The site posed a problem of mixed chemistry: a binder had to fit a surface where aliphatic side chains, prolines and a phenylalanine lay among glutamates and histidines, spread over helices and loops. The target was a probable nicotinate-nucleotide adenylyltransferase from Sellimonas, and the binder was a nanobody (VHH).

Target sequence: MKTGIMGGTFNPIHNGHLILAEHVMEEFGLDEIWFMPNGNPPHKRPEQTGIRTGDRLAMVKLAIEGIPRFFLQTYEAEKRTVSYSYGTMEHLREACPERTFYYIIGADSLFQVETWKHPERFLRSCTMIAAKREHRETDDALESQIRHLKERYKTVILFSRAPVFEVSSSKIREMVKRGEDIHHLVPPSVASYIYNHHLYREDIEVEQRNS

Starting nanobody: AVQLQASGGGFVQPGGSLRLSCAASGFTFLFGLEGWFRQAPGKEREFVSAINRLWGYTYYADSVKGRFTISRDNSKNTVYLQMNSLRAEDTATYYCARFYPFYSSFNSVLDKDTVWGQGTQVTVSS

Backbone model:
């Protein structure tokens, strides 16, 4: 079974994540996509990020509800400790030996993966699928980096032709703060959740947030 | 790959109605928009209307609100544009499209990320 991993903070999940996941699944013949929210970001406490892990999980669950072959994976979100990608993928490979994992990342991460903890172990545990999230990298630079990683680590790296969807979670958070309509950028259920729970509306100049 | 076939254009008098159809063949992704753009001679292509396949959200240019209605038949993989109360300024070539939304404007879609159907002519003759 070919399983794609969509890792990320998802603060919030948006249509760009869903579009990428669907295109990659079709392009490479994946059987399923696991959306895997991280836990707390490294170096930060939950109150410093301005959103709870439970809210991020709820929004991912709402976004993928009723969509065939899209699943929520809570492994990293349920840990109280920092998760490293190599450790996560080794765990998933051991727990699910019938699955072949494809890790879906932004193409900019190809230039950072060698700085990750134990990149050789990560690359041994899964196949990477690189996708452009923004129009910042040239195709030549990306292809050169892929060739470098393949030669050094003897790994398989795939390059997705999924469309570049120029939406970011940070921009969506700004739009919500300004009262702008986001219904074309996120699933309706996610927009409703954000509105009903008053997410992203407060200024953060106060060091201690009113819960 | 998806291919789009537009039909339903023609000649109509002001105040009349037409219904455009856009049939898709091939795989149609769930999370984009399906809809219509139009281009009159000497003018830039402009957004008319769109529908989200999965959630049914509809979008209309201000110039057509209240007169045009977009709908989708999922079983036929077909999008319809019912055009009522037609005016001379609605005269244009109408293109159906499969595209992705931007933050605030649908007039700025990227051709490389958009699937275009062939145009169908709508002429409102006074």
């Amino acid at each position: 079974m070919k399983t794609g991993i969509m890792g990320g903070t998802f603060n919030p999940i948006h249509n760009g994540h869903l579009i990428l996941a669907e295109h990659v699944m079709e392009e490479f013949g994946l059987d399923e996509i696991w959306f895997m929210p991280n836990g707390n970001p490294p170096h930060k406490r939950p109150e410093q990020t301005g959103i709870r892990t439970g809210d991020r999980l709820a929004m991912v669950k709402l976004a993928i509800e009723g969509i065939p072959r899209f699943f929520l994976q809570t492994y990293e979100a349920e840990k109280r400790t920092v998760s490293y990608s190599y450790g996560t993928m080794e765990h998933l490979r051991e727990a699910c030996p019938e699955r072949t994992f494809y890790y879906i990342i932004g193409a900019d991460s190809l230039f950072q993966v060698e700085t990750w903890k134990h990149p050789e172990r990560f690359l041994r545990s899964c196949t990477m699928i690189a996708a452009k999230r923004e129009h910042r990298e040239t195709d030549d630079a990306l292809e050169s980096q892929i060739r470098h990683l393949k030669e050094r680590y003897k790994t398989v790296i795939l390059f997705s032709r999924a469309p570049v969807f120029e939406v970011s979670s940070s921009k969506i958070r700004e739009m919500v703060k300004r009262g702008e309509d986001i219904h074309h950028l996120v699933p309706p259920s996610v927009a409703s959740y954000i509105y009903n729970h008053h997410l992203y509306r407060e200024d953060i100049e106060v060091e201690q947030r009113n819960s | 790959a998806v291919q789009l076939q537009a039909s339903g254009g023609g000649f109509v008098q002001p105040g009349g109605s037409l219904r455009l159809s856009c049939a898709a063949s091939g795989f149609t992704f769930l999370f984009g928009l399906e809809g219509w753009f139009r281009q009159a001679p000497g003018k830039e292509r402009e957004f008319v209307s769109a529908i989200n396949r999965l959630w049914g959200y509809t979008y209309y240019a201000d110039s057509v609100k209240g007169r045009f209605t977009i709908s989708r038949d999922n079983s036929k993989n077909t999008v319809y544009l019912q055009m009522n109360s037609l005016r001379a300024e609605d005269t244009a070539t109408y293109y159906c499209a499969r595209f992705y939304p931007f933050y605030s404007s649908f007039n700025s879609v990227l051709d490389k990320d958009t699937v275009w159907g062939q145009g169908t002519q709508v002429t409102v003759s006074s």

Numbering ran sequentially along each chain, without an antibody scheme. All structures and binding outcomes were computed, and none was checked by experiment. Each round mutated the best design so far, called the baseline, and was judged against it.

Round 1 made p.Tyr57His in CDR2, where the tyrosine lay against target His183 and Pro188. Predicted affinity was lower, and the starting design remained the baseline. The variant could not be placed reliably on the target. The smaller, more polar imidazole may have covered the proline less well.

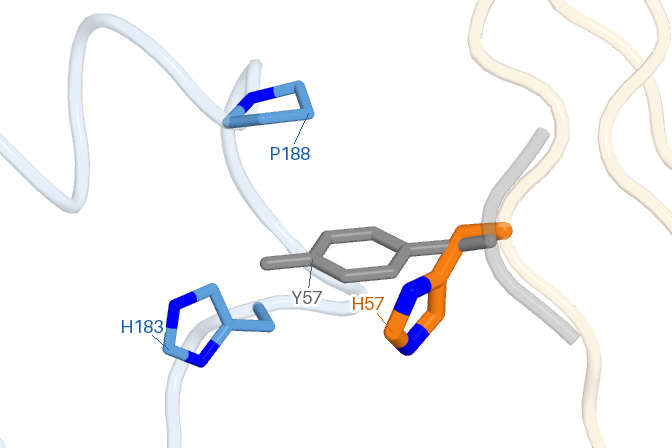
The p.Tyr57His mutation, with the old side chain in gray, the new one in orange, and target His183 and Pro188 in blue. In every panel, a dashed line is a polar contact in that particular model; the description keeps to bonds found in a majority of the models.

Round 2 combined p.Trp55Asn in CDR2 with p.Phe102Gly in CDR3. The tryptophan had covered target Pro187 and Pro188, while the phenylalanine had touched target Glu166 and hydrogen-bonded through its backbone to His184. The pair was predicted to weaken binding and was dropped. No dependable complex emerged. Lost aromatic surface was a plausible cause, though this round could not apportion it between the mutations.

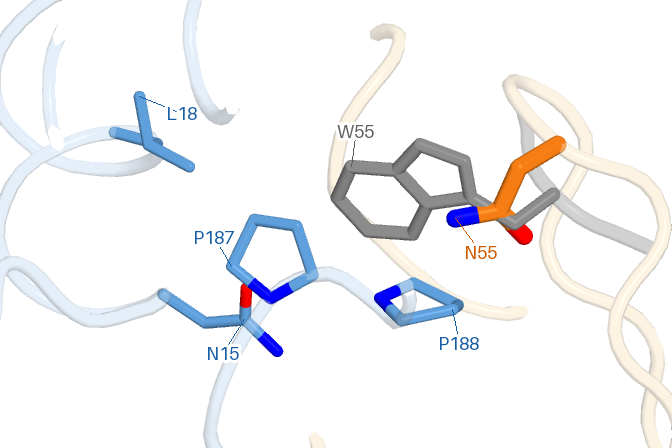
The p.Trp55Asn mutation with target Asn15, Leu18, Pro187 and Pro188.

In round 3, p.Phe29Met replaced a CDR1 ring that rested on target helix residues Glu22, His23 and Glu26. The variant had lower predicted affinity and was set aside. Its position on the target was uncertain, but a flexible thioether was probably a poor substitute for a flat, rigid ring across these side chains.

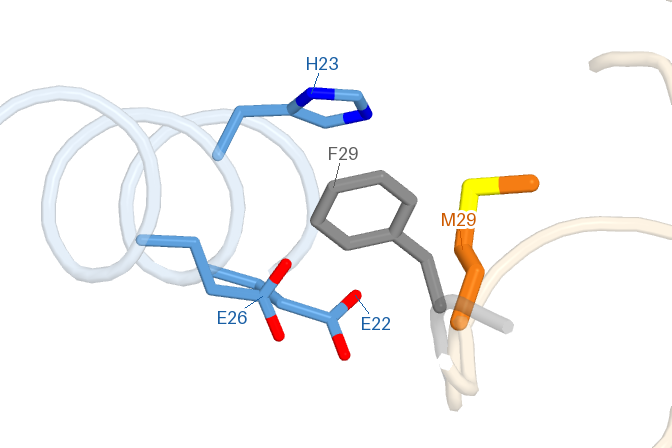
The p.Phe29Met mutation with target Glu22, His23 and Glu26.

Round 4 paired p.Trp55Leu, at the contact with target Pro187 and Pro188, with p.Pro101Asn, at a CDR3 proline touching target Phe165 and His184. Predicted affinity was about the same, and the baseline stayed. The nanobody was modelled in a different orientation, however, with its Leu55 against target Tyr75, Glu78 and Lys79 and its Asn101 lacking a stable partner. The tie therefore said little about either substitution in the original binding mode.

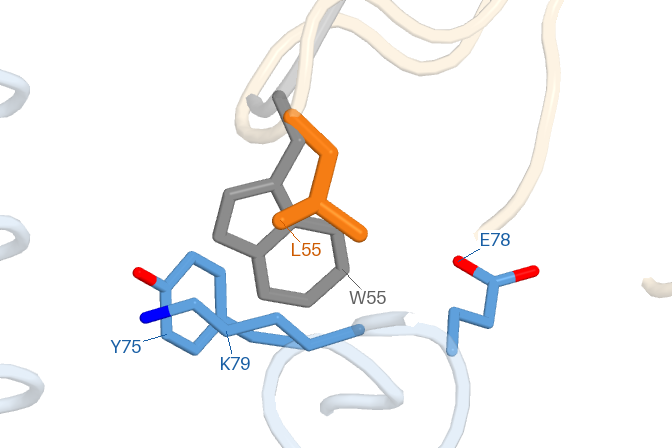
The p.Trp55Leu mutation with target Tyr75, Glu78 and Lys79, the old binder superimposed on the new pose.

Round 5 introduced p.Gly32Tyr at a CDR1 glycine with no lasting target contact. This was predicted to strengthen binding, and the variant became the baseline. The new ring only grazed target His23 and Pro163. Binder Tyr59 gained contact with target His183, while binder Phe27, Phe102 and Tyr103 gave up interactions. These shifts did not clearly explain the gain; replacing glycine may have steadied the loop or filled spare room.

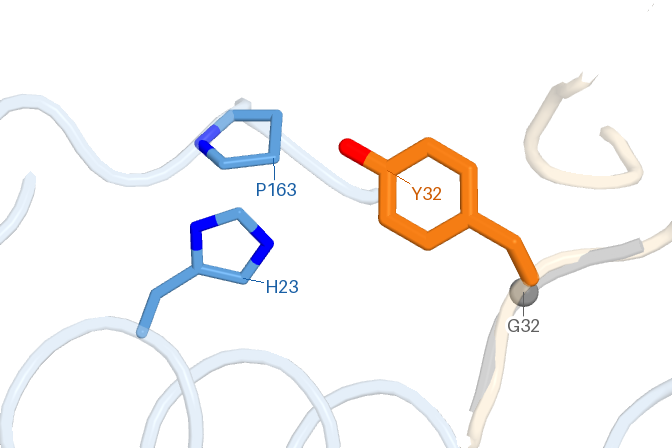
The p.Gly32Tyr mutation with target His23 and Pro163.

In round 6, p.Tyr103Phe removed the hydroxyl from a CDR3 residue that lay along target Glu166 and Lys171 and bonded through its backbone to His184. Predicted affinity fell, so tyrosine was retained. Phenylalanine kept the backbone hydrogen bond but lost the side-chain contacts, suggesting that the hydroxyl helped seat the ring among polar neighbours.

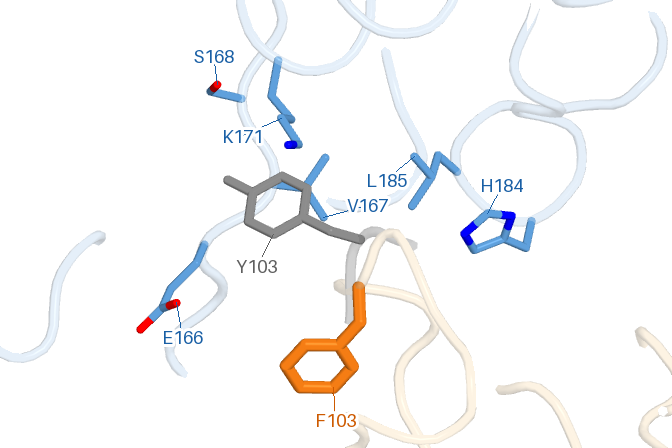
The p.Tyr103Phe mutation with target Glu166, Ser168, Lys171 and His184.

Round 7 tested p.Phe31Trp in CDR1, where the phenylalanine nestled among target Leu18, Ile19, Glu22, Ile67 and Phe70. Predicted affinity was far lower, and the baseline stood. No binding mode could be assigned with confidence. The indole was probably too bulky for this largely hydrophobic patch.

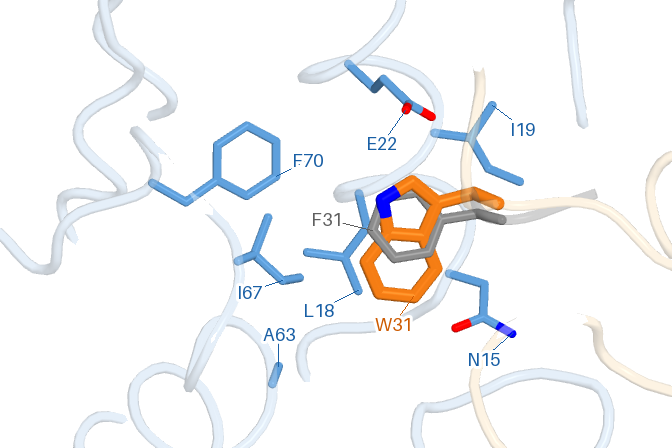
The p.Phe31Trp mutation with target Leu18, Ile19, Glu22, Ile67 and Phe70.

Round 8 replaced the same ring, with the same neighbours, through p.Phe31Leu. The mutation was predicted to weaken binding and was not kept. Leucine still met target Leu18, Ile19 and Glu22 and added a backbone hydrogen bond to Glu22, but no longer reached Ile67 or Phe70. In this background, the new contacts apparently did not make up for the lost ones.

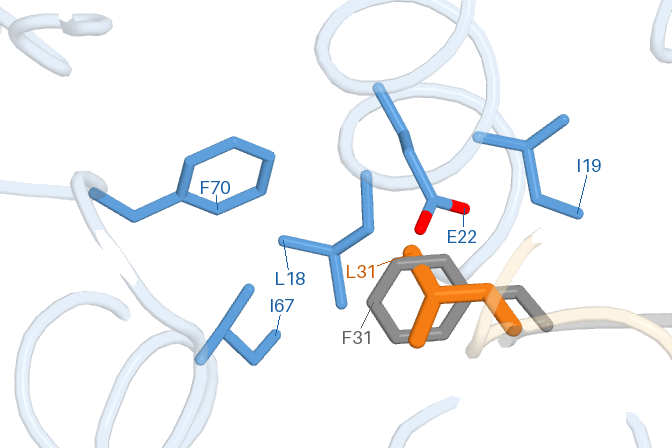
The p.Phe31Leu mutation with target Leu18, Ile19, Glu22, Ile67 and Phe70.

Round 9 made p.Tyr59Gln in CDR2. The tyrosine had leaned on target His183 and His184 and hydrogen-bonded to the His183 backbone. A large drop in predicted affinity followed, leaving the baseline unchanged. The modelled complex was unreliable. Glutamine offered hydrogen-bonding groups, but presumably lacked the reach and flat face that suited the histidines.

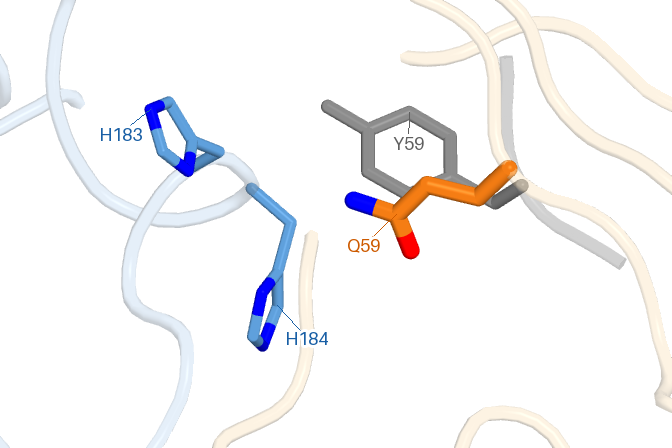
The p.Tyr59Gln mutation with target His183 and His184.

Round 10 combined p.Phe31Val and p.Phe102Gly. The first ring had occupied the target patch around Leu18, Ile19, Ile67 and Phe70, and the second by then only brushed target Glu166. Predicted affinity was higher, and both mutations entered the baseline. Valine contacted target Asn15, Leu18 and Ile19 and made a backbone hydrogen bond to Glu22, while the glycine backbone bonded to target His184. Binder Tyr32 also settled against target Ile19 and His23. The smaller residues may together have let the loops seat more closely, but neither was tested alone, and the leucine result argued against a simple preference for small size at binder position 31.

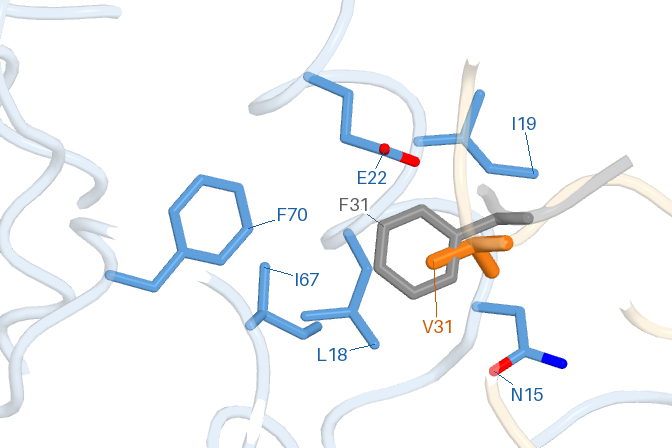
The p.Phe31Val mutation with target Asn15, Leu18, Ile19, Glu22, Ile67 and Phe70.

In round 11, p.Phe106Arg changed a CDR3 ring that abutted target His184. It was predicted to weaken binding greatly and was discarded. Arginine found no steady partner, and binder Tyr59 and Tyr100 lost their hydrogen bonds to the target backbone at His183 and Leu185, respectively. The phenylalanine may have braced these tyrosines against the target loop.

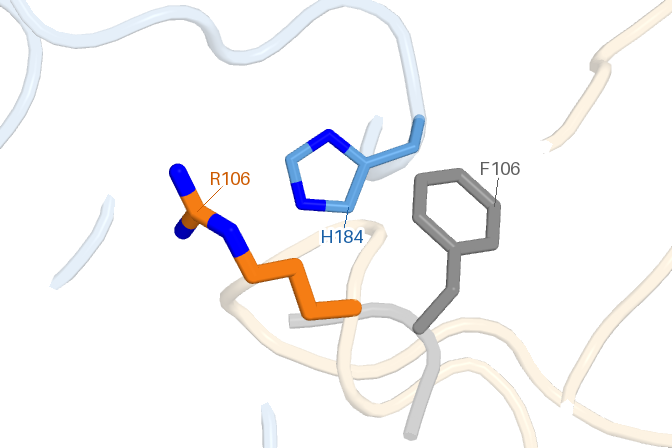
The p.Phe106Arg mutation with target His184.

Round 12 tested p.Tyr32Ser. In this baseline the tyrosine contacted target Ile19, His23 and Phe165 and hydrogen-bonded to His23. With serine, predicted affinity was lower, so tyrosine stayed. The short side chain made no sustained contact, and binder Tyr100 lost touch with target Asn15 and Vald167. Since both glycine and serine fared worse than tyrosine, the ring's reach seemed to matter.

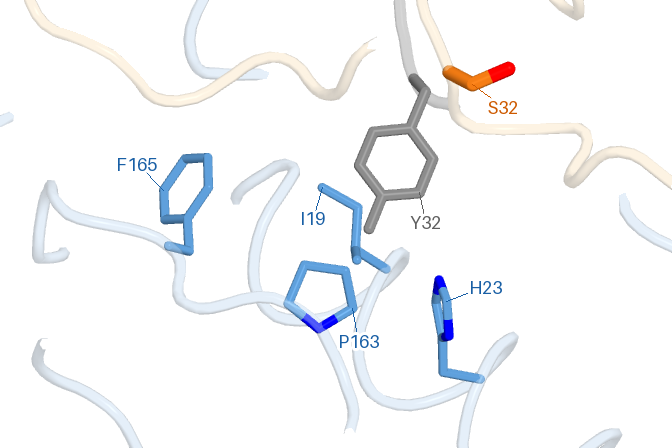
The p.Tyr32Ser mutation with target Ile19, His23, Pro163 and Phe165.

Round 13 introduced p.Asp113Ile in CDR3, where the aspartate sat against target Pro163 and Phe165. Predicted affinity rose, and the mutation was carried forward. Isoleucine itself made no persistent target contact. Binder Phe27 gained contacts with target Glu22 and Met25, and binder Phe29 with Glu26, although binder Tyr59 and Tyr103 lost hydrogen bonds. Removing a carboxylate from beside nonpolar residues may have helped, but the contacts left the cause unclear.

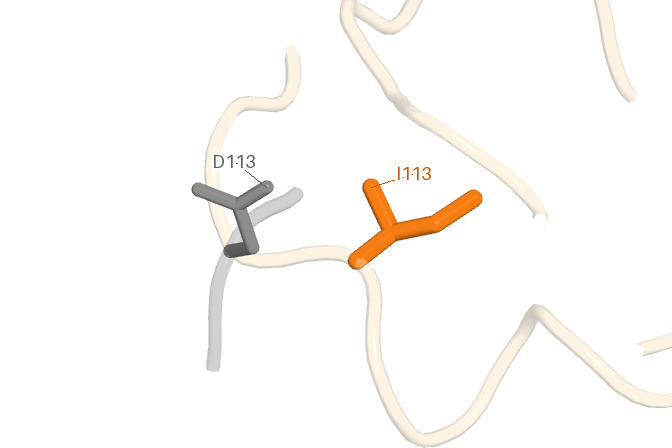
The p.Asp113Ile mutation, with the old binder superimposed on the new pose and no target residue near enough to draw.

In round 14, p.Phe29Glu replaced the ring spanning target Glu22, His23 and Glu26. Predicted affinity was much lower, and phenylalanine was retained. The variant had no trustworthy placement. Beyond losing the ring, as with methionine, it probably suffered repulsion from the target glutamates.

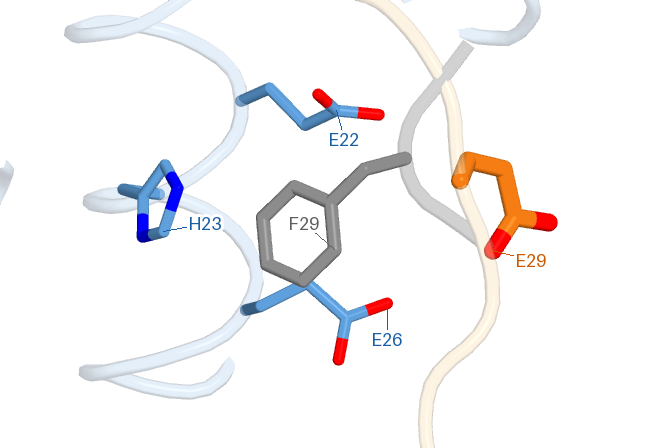
The p.Phe29Glu mutation with target Glu22, His23 and Glu26.

Round 15 made p.Trp55Asn alone, at an indole that now covered target Asn15, Leu18, Pro187 and Pro188. The mutation was predicted to weaken binding sharply and was rejected. No convincing complex was obtained. A small amide probably could not replace the broad nonpolar face over the leucine and prolines, a loss that may also have contributed in round 2.

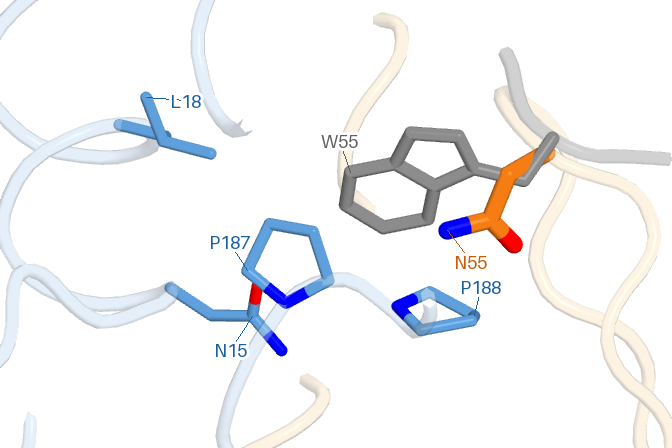
The p.Trp55Asn mutation with target Asn15, Leu18, Pro187 and Pro188.

Round 16 tested p.Tyr103Lys. The tyrosine had fitted among target Glu166, Val167, Lys171, Met175 and Leu185 and hydrogen-bonded to the Ser168 backbone. Predicted affinity fell steeply, and the baseline held. The new lysine formed a salt bridge with target Glu166, as did binder Lys112, but binder Tyr32, Trp55 and Tyr100 all lost contacts. Ion pairs apparently could not compensate for a well-enclosed ring and its hydrogen bond.

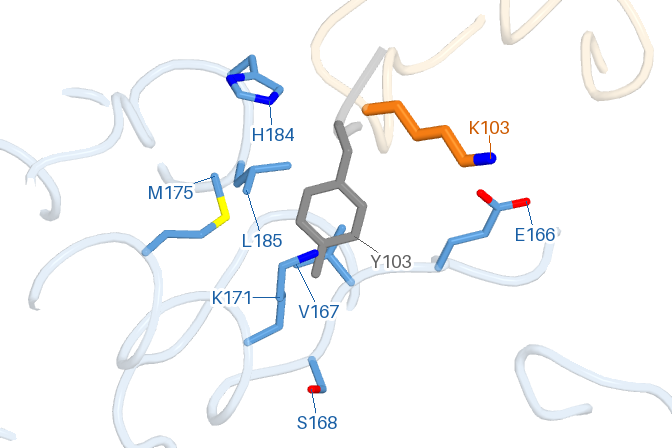
The p.Tyr103Lys mutation with target Glu166, Val167, Ser168, Lys171, Met175 and Leu185.

In round 17, p.Tyr100Asp changed a CDR3 tyrosine that touched target Asn15, Ile19, Phe165 and Val167 and hydrogen-bonded to the His184 backbone. The variant had far lower predicted affinity and was not adopted. Its binding geometry was unresolved. Aspartate was probably too short for that bond and would have put a charge in mostly nonpolar surroundings.

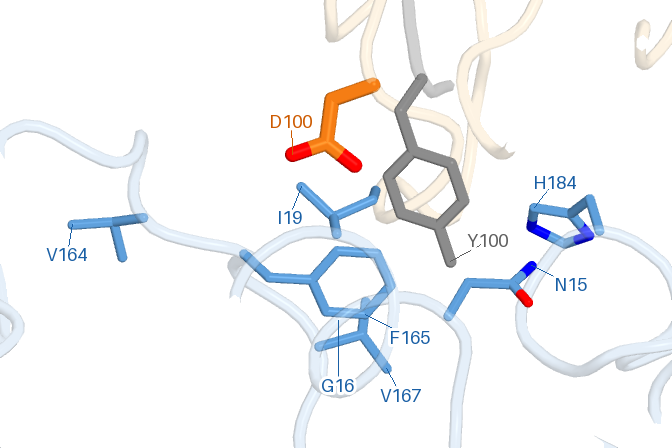
The p.Tyr100Asp mutation with target Asn15, Ile19, Phe165, Val167 and His184.

The best design was the baseline set in round 13, carrying p.Phe31Val, p.Gly32Tyr, p.Phe102Gly and p.Asp113Ile. Its interface was modelled with confidence, and its predicted affinity was far higher than that of the start.

Final nanobody: AVQLQASGGGFVQPGGSLRLSCAASGFTFLVYLEGWFRQAPGKEREFVSAINRLWGYTYYADSVKGRFTISRDNSKNTVYLQMNSLRAEDTATYYCARFYPGYSSFNSVLDKITVWGQGTQVTVSS

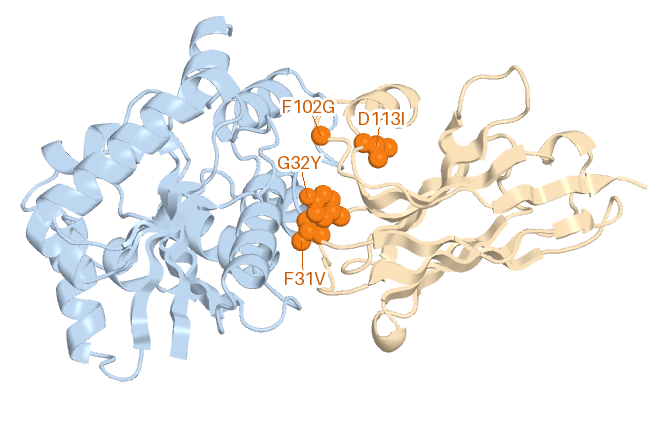
The final complex, with the target in pale blue, the binder in pale orange and side chains that differ from the start as orange spheres.

Overall, the predictions favored an interface carried by aromatic residues from all three binder loops. Binder Phe29 and Tyr32 covered the target helix around His23, binder Trp55 and Tyr57 covered the region around target Pro188, and binder Tyr100 and Tyr103 combined ring contacts with hydrogen bonds to the target backbone. Binder Tyr59 and Phe106 were also preferred when tested, although neither was a steady contact in the final model. Smaller residues were favored as the binder pair Val31 and Gly102, and isoleucine was preferred to aspartate at binder position 113. The predictions argued against tryptophan at binder position 31, against removing the Tyr103 hydroxyl, and above all against exchanging the contacting rings for charged or small polar side chains, even where a salt bridge could form.